# Mutations in a minibinder for the ubiquitin-like protein MDY2

Target, MDY2 from Saccharomyces cerevisiae: MAHHHHHHVDDDDKMDNAAVHLTLKKIQAPKFSIEHDFSPSDTILQIKQHLISEEKASHISEIKLLLKGKVLHDNLFLSDLKVTPANSTITVMIKPNP

Starting binder, 80 residues: MSEFERLSEEELSRLIDEYMREAERGGPTDRLRELIRVAKRSEELREKLRAYLGYARESFPPEAARRLREIFREVGFPED

The binder initially meets MDY2 mostly through helix 3. Its Y52 and Y55 rest on target M93, with Y55 also reaching K64 on the strands, while R50 and E58 lie against target loop residues G69 and V71. At another target loop, binder K48 hydrogen-bonds to the backbone of I27, and D17, from helix 1, to that of A29.

All structures and mutation effects here are computed, not measured.

## R to I at position 57

Introduced into this binder, R to I at position 57 is predicted to be neutral for binding. Neither side chain keeps a steady contact with MDY2, which may explain why this helix 3 position can trade a charge for a branched hydrocarbon. R57 stays.

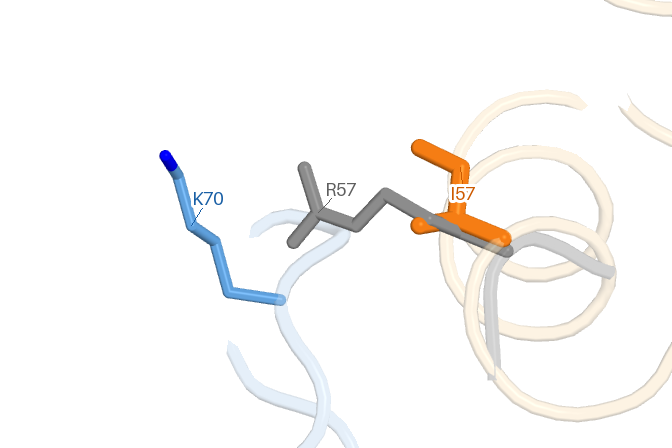
R to I at position 57 near target K70, with the old side chain gray, the new one orange and target residues blue. Here and below, any dashes link polar atoms that lie close in one sampled model; the text goes by what most predictions agree on, which may be fewer bonds.

## A to M at position 51 and G to M at position 54

With A to M at position 51 and G to M at position 54, predicted recognition of MDY2 is far poorer than in the starting design. In helix 3, A51 only grazes target I27, L66, T91 and M93, whereas M51 presses against the first three. Position 54 brushes target L66, G69 and V71 either way. The long side chains may crowd the interface, though neither can be blamed alone. Both are dropped.

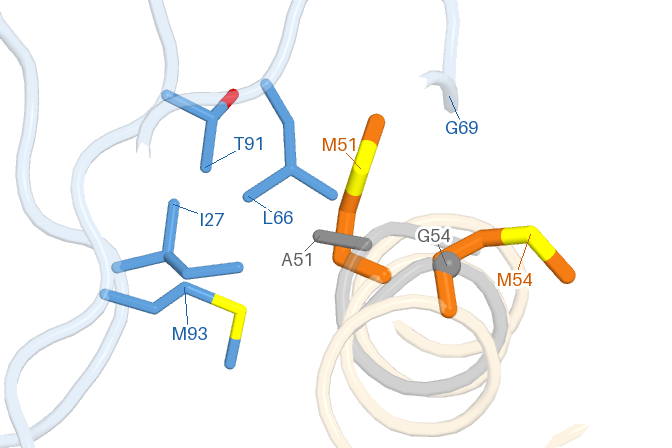
Methionines introduced at positions 51 and 54, with target I27, L66, G69, T91 and M93.

## E to P at position 43

E to P at position 43 likely favors complex formation. Neither residue has a steady target contact, so the interface offers no explanation. Proline often suits the beginning of a helix and might steady helix 3. This candidate becomes the best design so far.

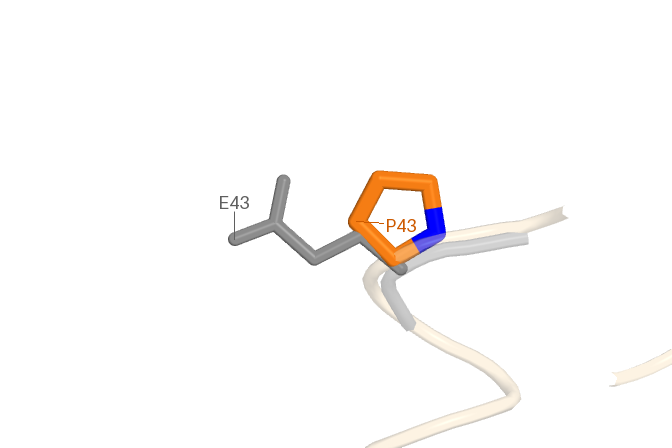
E to P at position 43, with no target residue near enough to draw.

## S to D at position 13

The predicted outcome of S to D at position 13 is a large loss of binding. In helix 1, S13 hardly reaches target K31, while D13 forms a salt bridge with it, as does binder E9. Binder Y52 also picks up target Q28. However, D17 and K48 lose their backbone hydrogen bonds, and K48 comes off target I27. The new charge pairs seem to come at the expense of the hold on this loop, and the mutation is set aside.

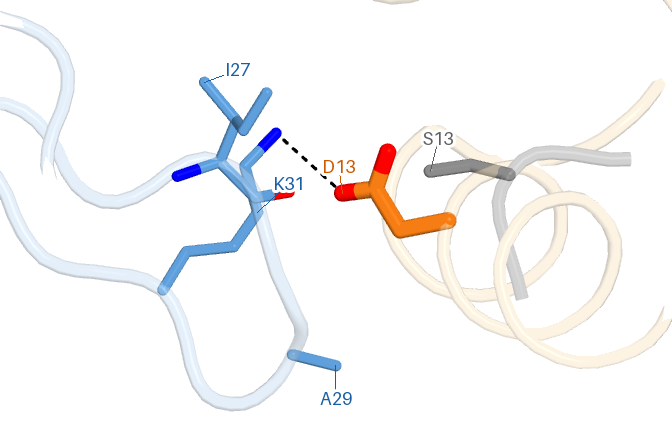
S to D at position 13, beside target I27, A29 and K31.

## E to K at position 18 and A to N at position 51

Incorporating E to K at position 18 and A to N at position 51 is expected to boost affinity. Position 18, in helix 1, makes no steady contact with either charge. N51 turns alanine's light touch into packing on target I27 and T91, and its amide hydrogen-bonds to the backbone of G69, a residue that binder R50 no longer rests on. A compact polar group plausibly suits this spot, but the comparison cannot divide the credit. Both mutations are carried forward.

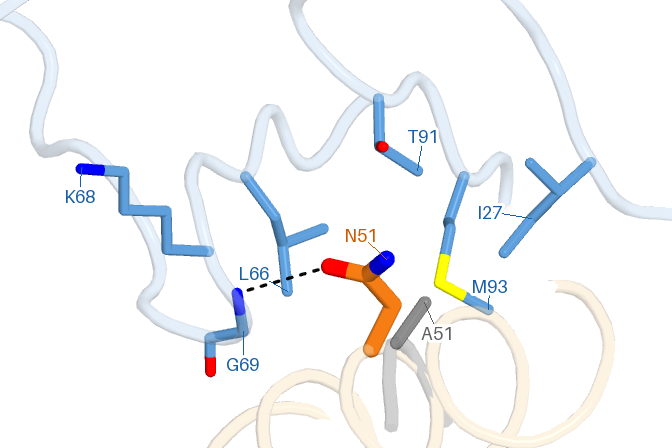
A to N at position 51, among target I27, L66, K68, G69, T91 and M93.

## D to H at position 17 and E to L at position 58

If D to H at position 17 and E to L at position 58 go ahead, the best design so far is predicted to remain much the better binder. D17 lies against target Q28 and bonds to the A29 backbone, while E58 rests on target V71. The candidate has no reliable placement on MDY2, so its contacts cannot be read. Either lost acid could be responsible, and both are retained.

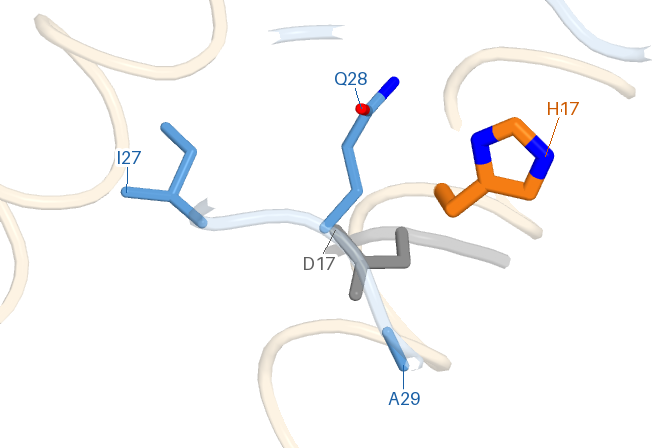
D to H at position 17 near target I27, Q28 and A29, with the variant laid onto the earlier design's pose.

## S to D at position 13 and G to Y at position 54

Introduced together, S to D at position 13 and G to Y at position 54 are a predicted improvement for binding. S13, which by now hydrogen-bonds to target K31, gives way to a salt bridge from D13, and binder E10 loses its own bridge to that lysine. Y54 packs against target G69, which glycine only skimmed. Binder Y55 gains a hydrogen bond to the target K95 backbone, while N51 loses its bond to G69.

This time D17 and K48 keep their backbone bonds, so the effect of D13 appears to depend on the surrounding sequence. Both mutations join the best design so far.

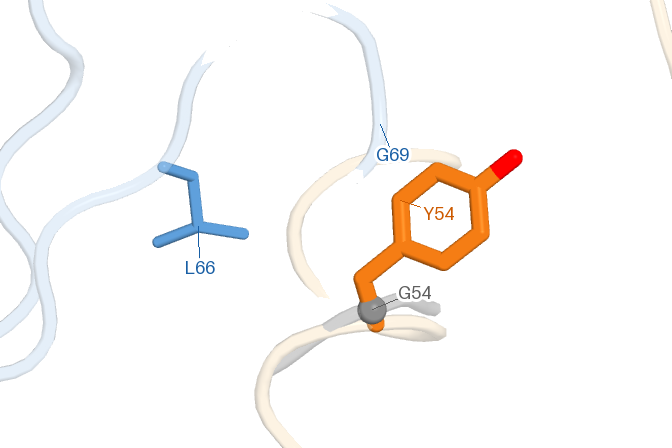
G to Y at position 54, with target L66 and G69.

## D to M at position 17

In the variant with D to M at position 17, modelled recognition is far poorer than in the best design so far. No dependable pose emerges. Methionine lacks the carboxylate that can accept a hydrogen bond from the target A29 backbone, a likely reason that would also fit the histidine candidate. D17 stays.

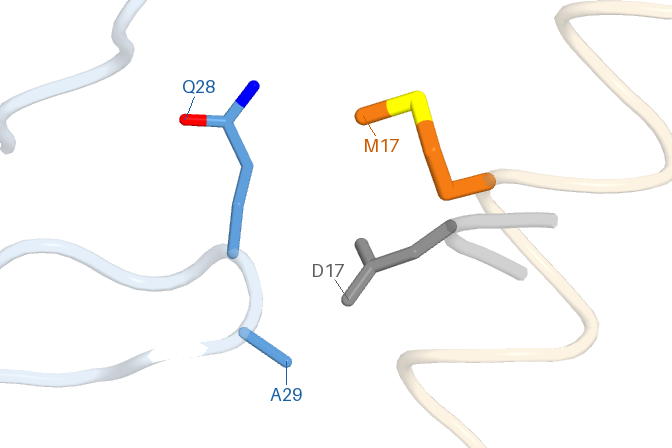
D to M at position 17 near target Q28 and A29, with the variant laid onto the earlier design's pose.

## R to P at position 21 and E to A at position 24

R to P at position 21 with E to A at position 24 likely disfavors complex formation strongly. Binder R21 lies along target P96 and hydrogen-bonds to the N97 backbone, while E24 grazes K95 and P96. Neither replacement holds a contact, and proline may also distort helix 1. The pair is discarded.

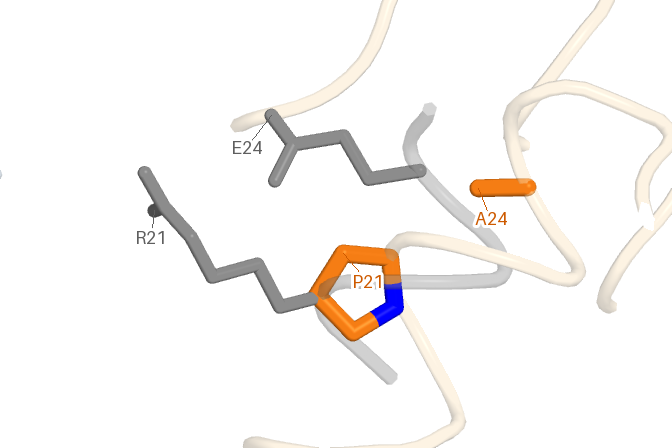
R to P at position 21 and E to A at position 24, with the old binder laid onto the new pose and no target residue near enough to draw.

## K to W at position 48 and E to H at position 58

The computed outcome of K to W at position 48 and E to H at position 58 is a large loss of binding. Binder K48 bonds to the target I27 backbone despite sitting near the like charge of K31, and E58 leans on target V71. The candidate's pose is too uncertain to interpret. A bulky indole may be a poor substitute for lysine's flexible reach, but H58 could also contribute. Neither is kept.

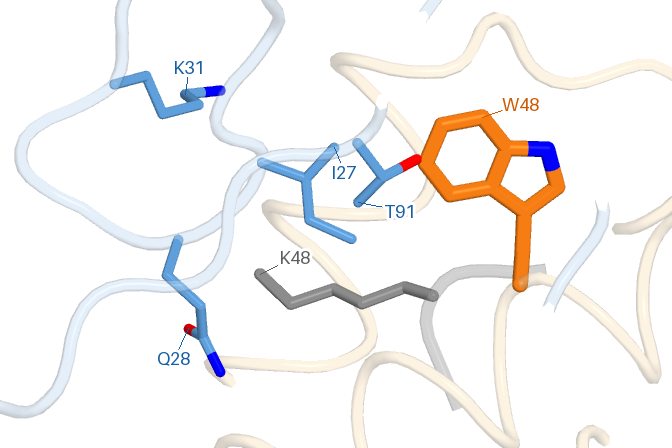
K to W at position 48, with target I27, Q28, K31 and T91.

## E to K at position 24

Incorporating E to K at position 24 is predicted to reduce affinity. E24 lightly touches target K95 and P96, whereas K24 brushes only K95, and binder Y55 loses its bond to the K95 backbone. Placing a positive charge beside this target lysine may push the loop away. E24 stays.

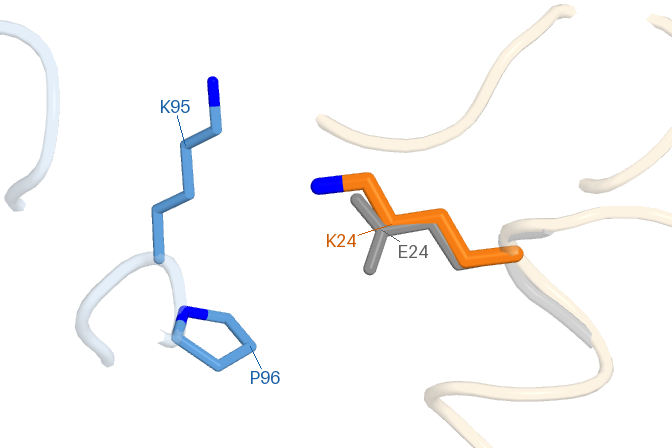
E to K at position 24, beside target K95 and P96.

## N to A at position 51 and Y to G at position 54

If N to A at position 51 and Y to G at position 54 go ahead, the best design so far is expected to be roughly matched. Packing by N51 on target I27 and L66, and by Y54 on G69, fades to light touches, and Y55 loses its bond to target K95. These contacts appear dispensable as a set, though the best design so far keeps N51 and Y54.

This candidate differs from the earlier, poorly rated one with S to D alone only by carrying K18. That points to a benefit from K18 alongside D13, which no direct contact explains.

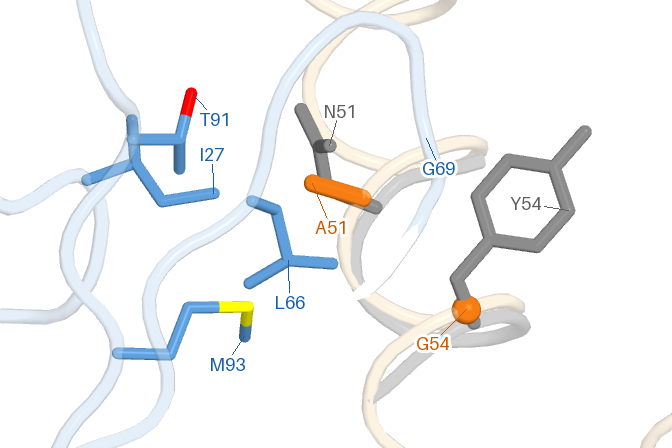
N to A at position 51 and Y to G at position 54, with target I27, L66, G69, T91 and M93.

## R to D at position 21 and Y to Q at position 52

Introduced into this binder, R to D at position 21 and Y to Q at position 52 are a major predicted setback. They remove the arginine that reaches target P96 and N97 and the ring that covers target M93. No trustworthy pose remains to show which matters more, and both mutations are dropped.

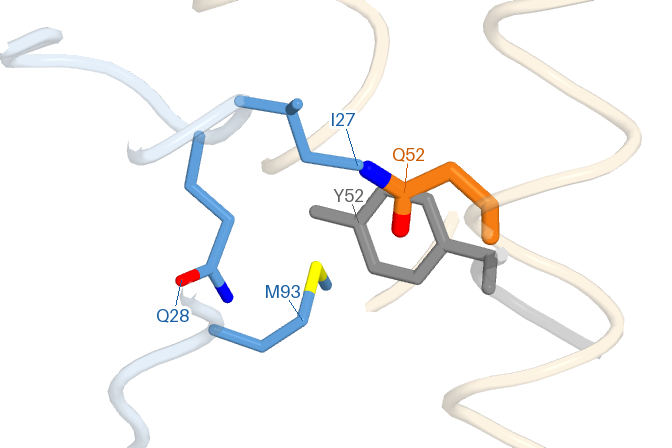
Y to Q at position 52, near target I27, Q28 and M93.

## R to N at position 21 and K to E at position 48

With R to N at position 21 and K to E at position 48, predicted recognition is far below that of the best design so far. N21 hydrogen-bonds to target K95 instead of reaching P96 and N97, and binder Y55 loses its K95 bond. E48 rests on target I27 and Q28 and removes the like-charge pairing with K31, but its carboxylate cannot donate lysine's hydrogen bond to the I27 backbone. The lost backbone bonds probably outweigh any charge relief. Neither mutation is adopted.

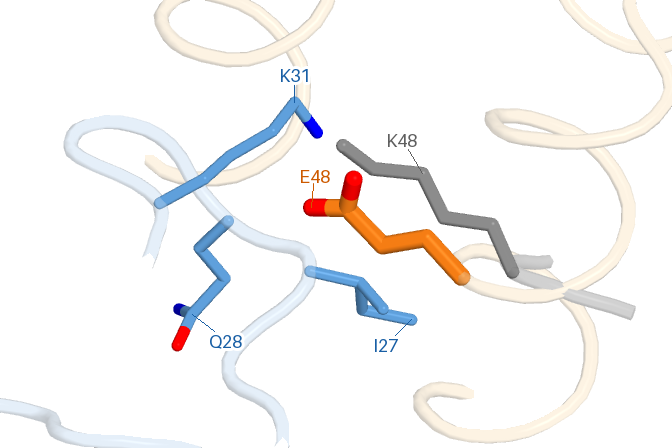
K to E at position 48, with target I27, Q28 and K31.

## D to W at position 13

D to W at position 13 likely weighs heavily against complex formation. W13 gives up the salt bridge to target K31, instead packing on I27 and bonding to its backbone. Binder K48 loses its bond there, N51 leaves I27 and bonds to target T91, R21 moves from target P96 to the A29 backbone, and Y52 gains target Q28. The large ring seems to force a less favorable arrangement, so D13 stays.

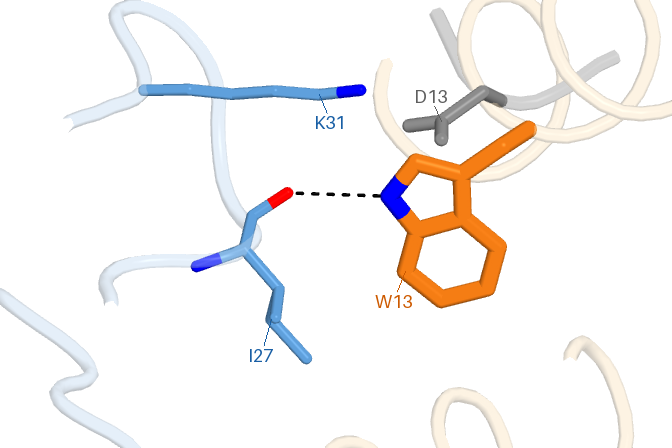
D to W at position 13, beside target I27 and K31.

## D to S at position 13 and N to A at position 51

The predicted outcome of D to S at position 13 and N to A at position 51 is a large loss of binding. S13 merely grazes target I27, with no bridge to K31, and binder K48 no longer sits near that lysine. A51 rests on target M93 rather than I27 and L66. Since A51 is tolerated alongside D13 and G54, suspicion falls on the lost aspartate, although a poor match between A51 and Y54 remains possible. Both are dropped.

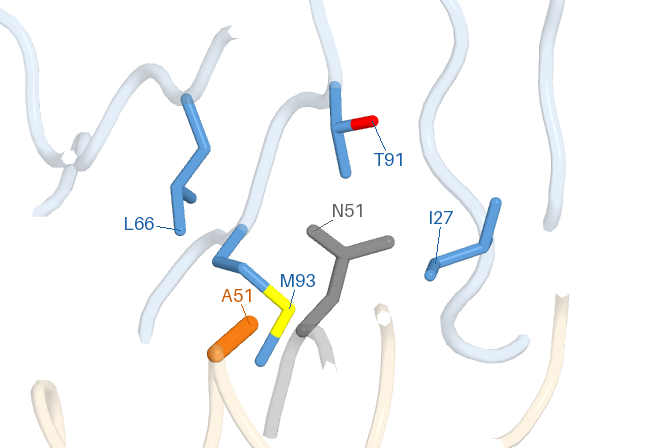
N to A at position 51, among target I27, L66, T91 and M93.

## The resulting design and what MDY2 asks of a binder

The best design overall carries S to D at position 13, E to K at 18, E to P at 43, A to N at 51 and G to Y at 54. Its interface is confidently modelled, and it is predicted to bind far better than the starting design.

Final binder: MSEFERLSEEELDRLIDKYMREAERGGPTDRLRELIRVAKRSPELREKLRNYLYYARESFPPEAARRLREIFREVGFPED

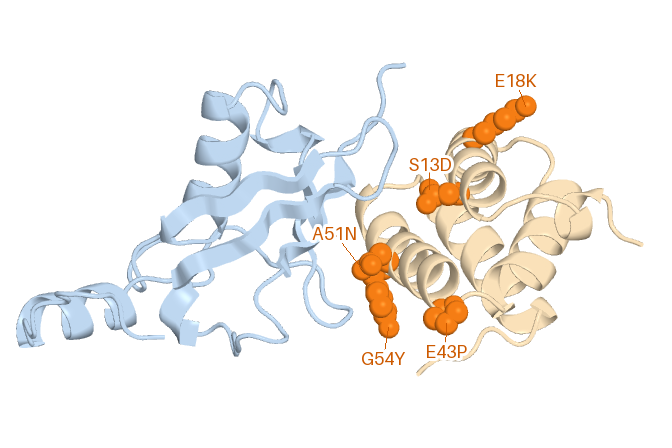
The whole final complex, with the target pale blue, the binder pale orange and side chains that differ from the start as orange spheres.

The predictions favor polar side chains that reach the backbone of the target's loops: D17 to A29, K48 to I27 and R21 to N97. The evidence is cleanest for D17, since the other two are replaced only in paired mutations. Binder D13 suits target K31 when K18 is present, and glutamate is preferred to lysine at position 24, near target K95.

Along helix 3, the favored design lays Y52 and Y55 over target M93 and E58 against V71, though none is tested alone. Positions 51 and 54 accept asparagine with tyrosine or alanine with glycine. P43 and K18 appear to help without steady target contact.

The predictions argue against tryptophan at position 13, methionine at 17, and paired methionines at 51 and 54. Above all, they disfavor new packing or salt bridges that cost the binder its hydrogen bonds to the target backbone at I27 and A29.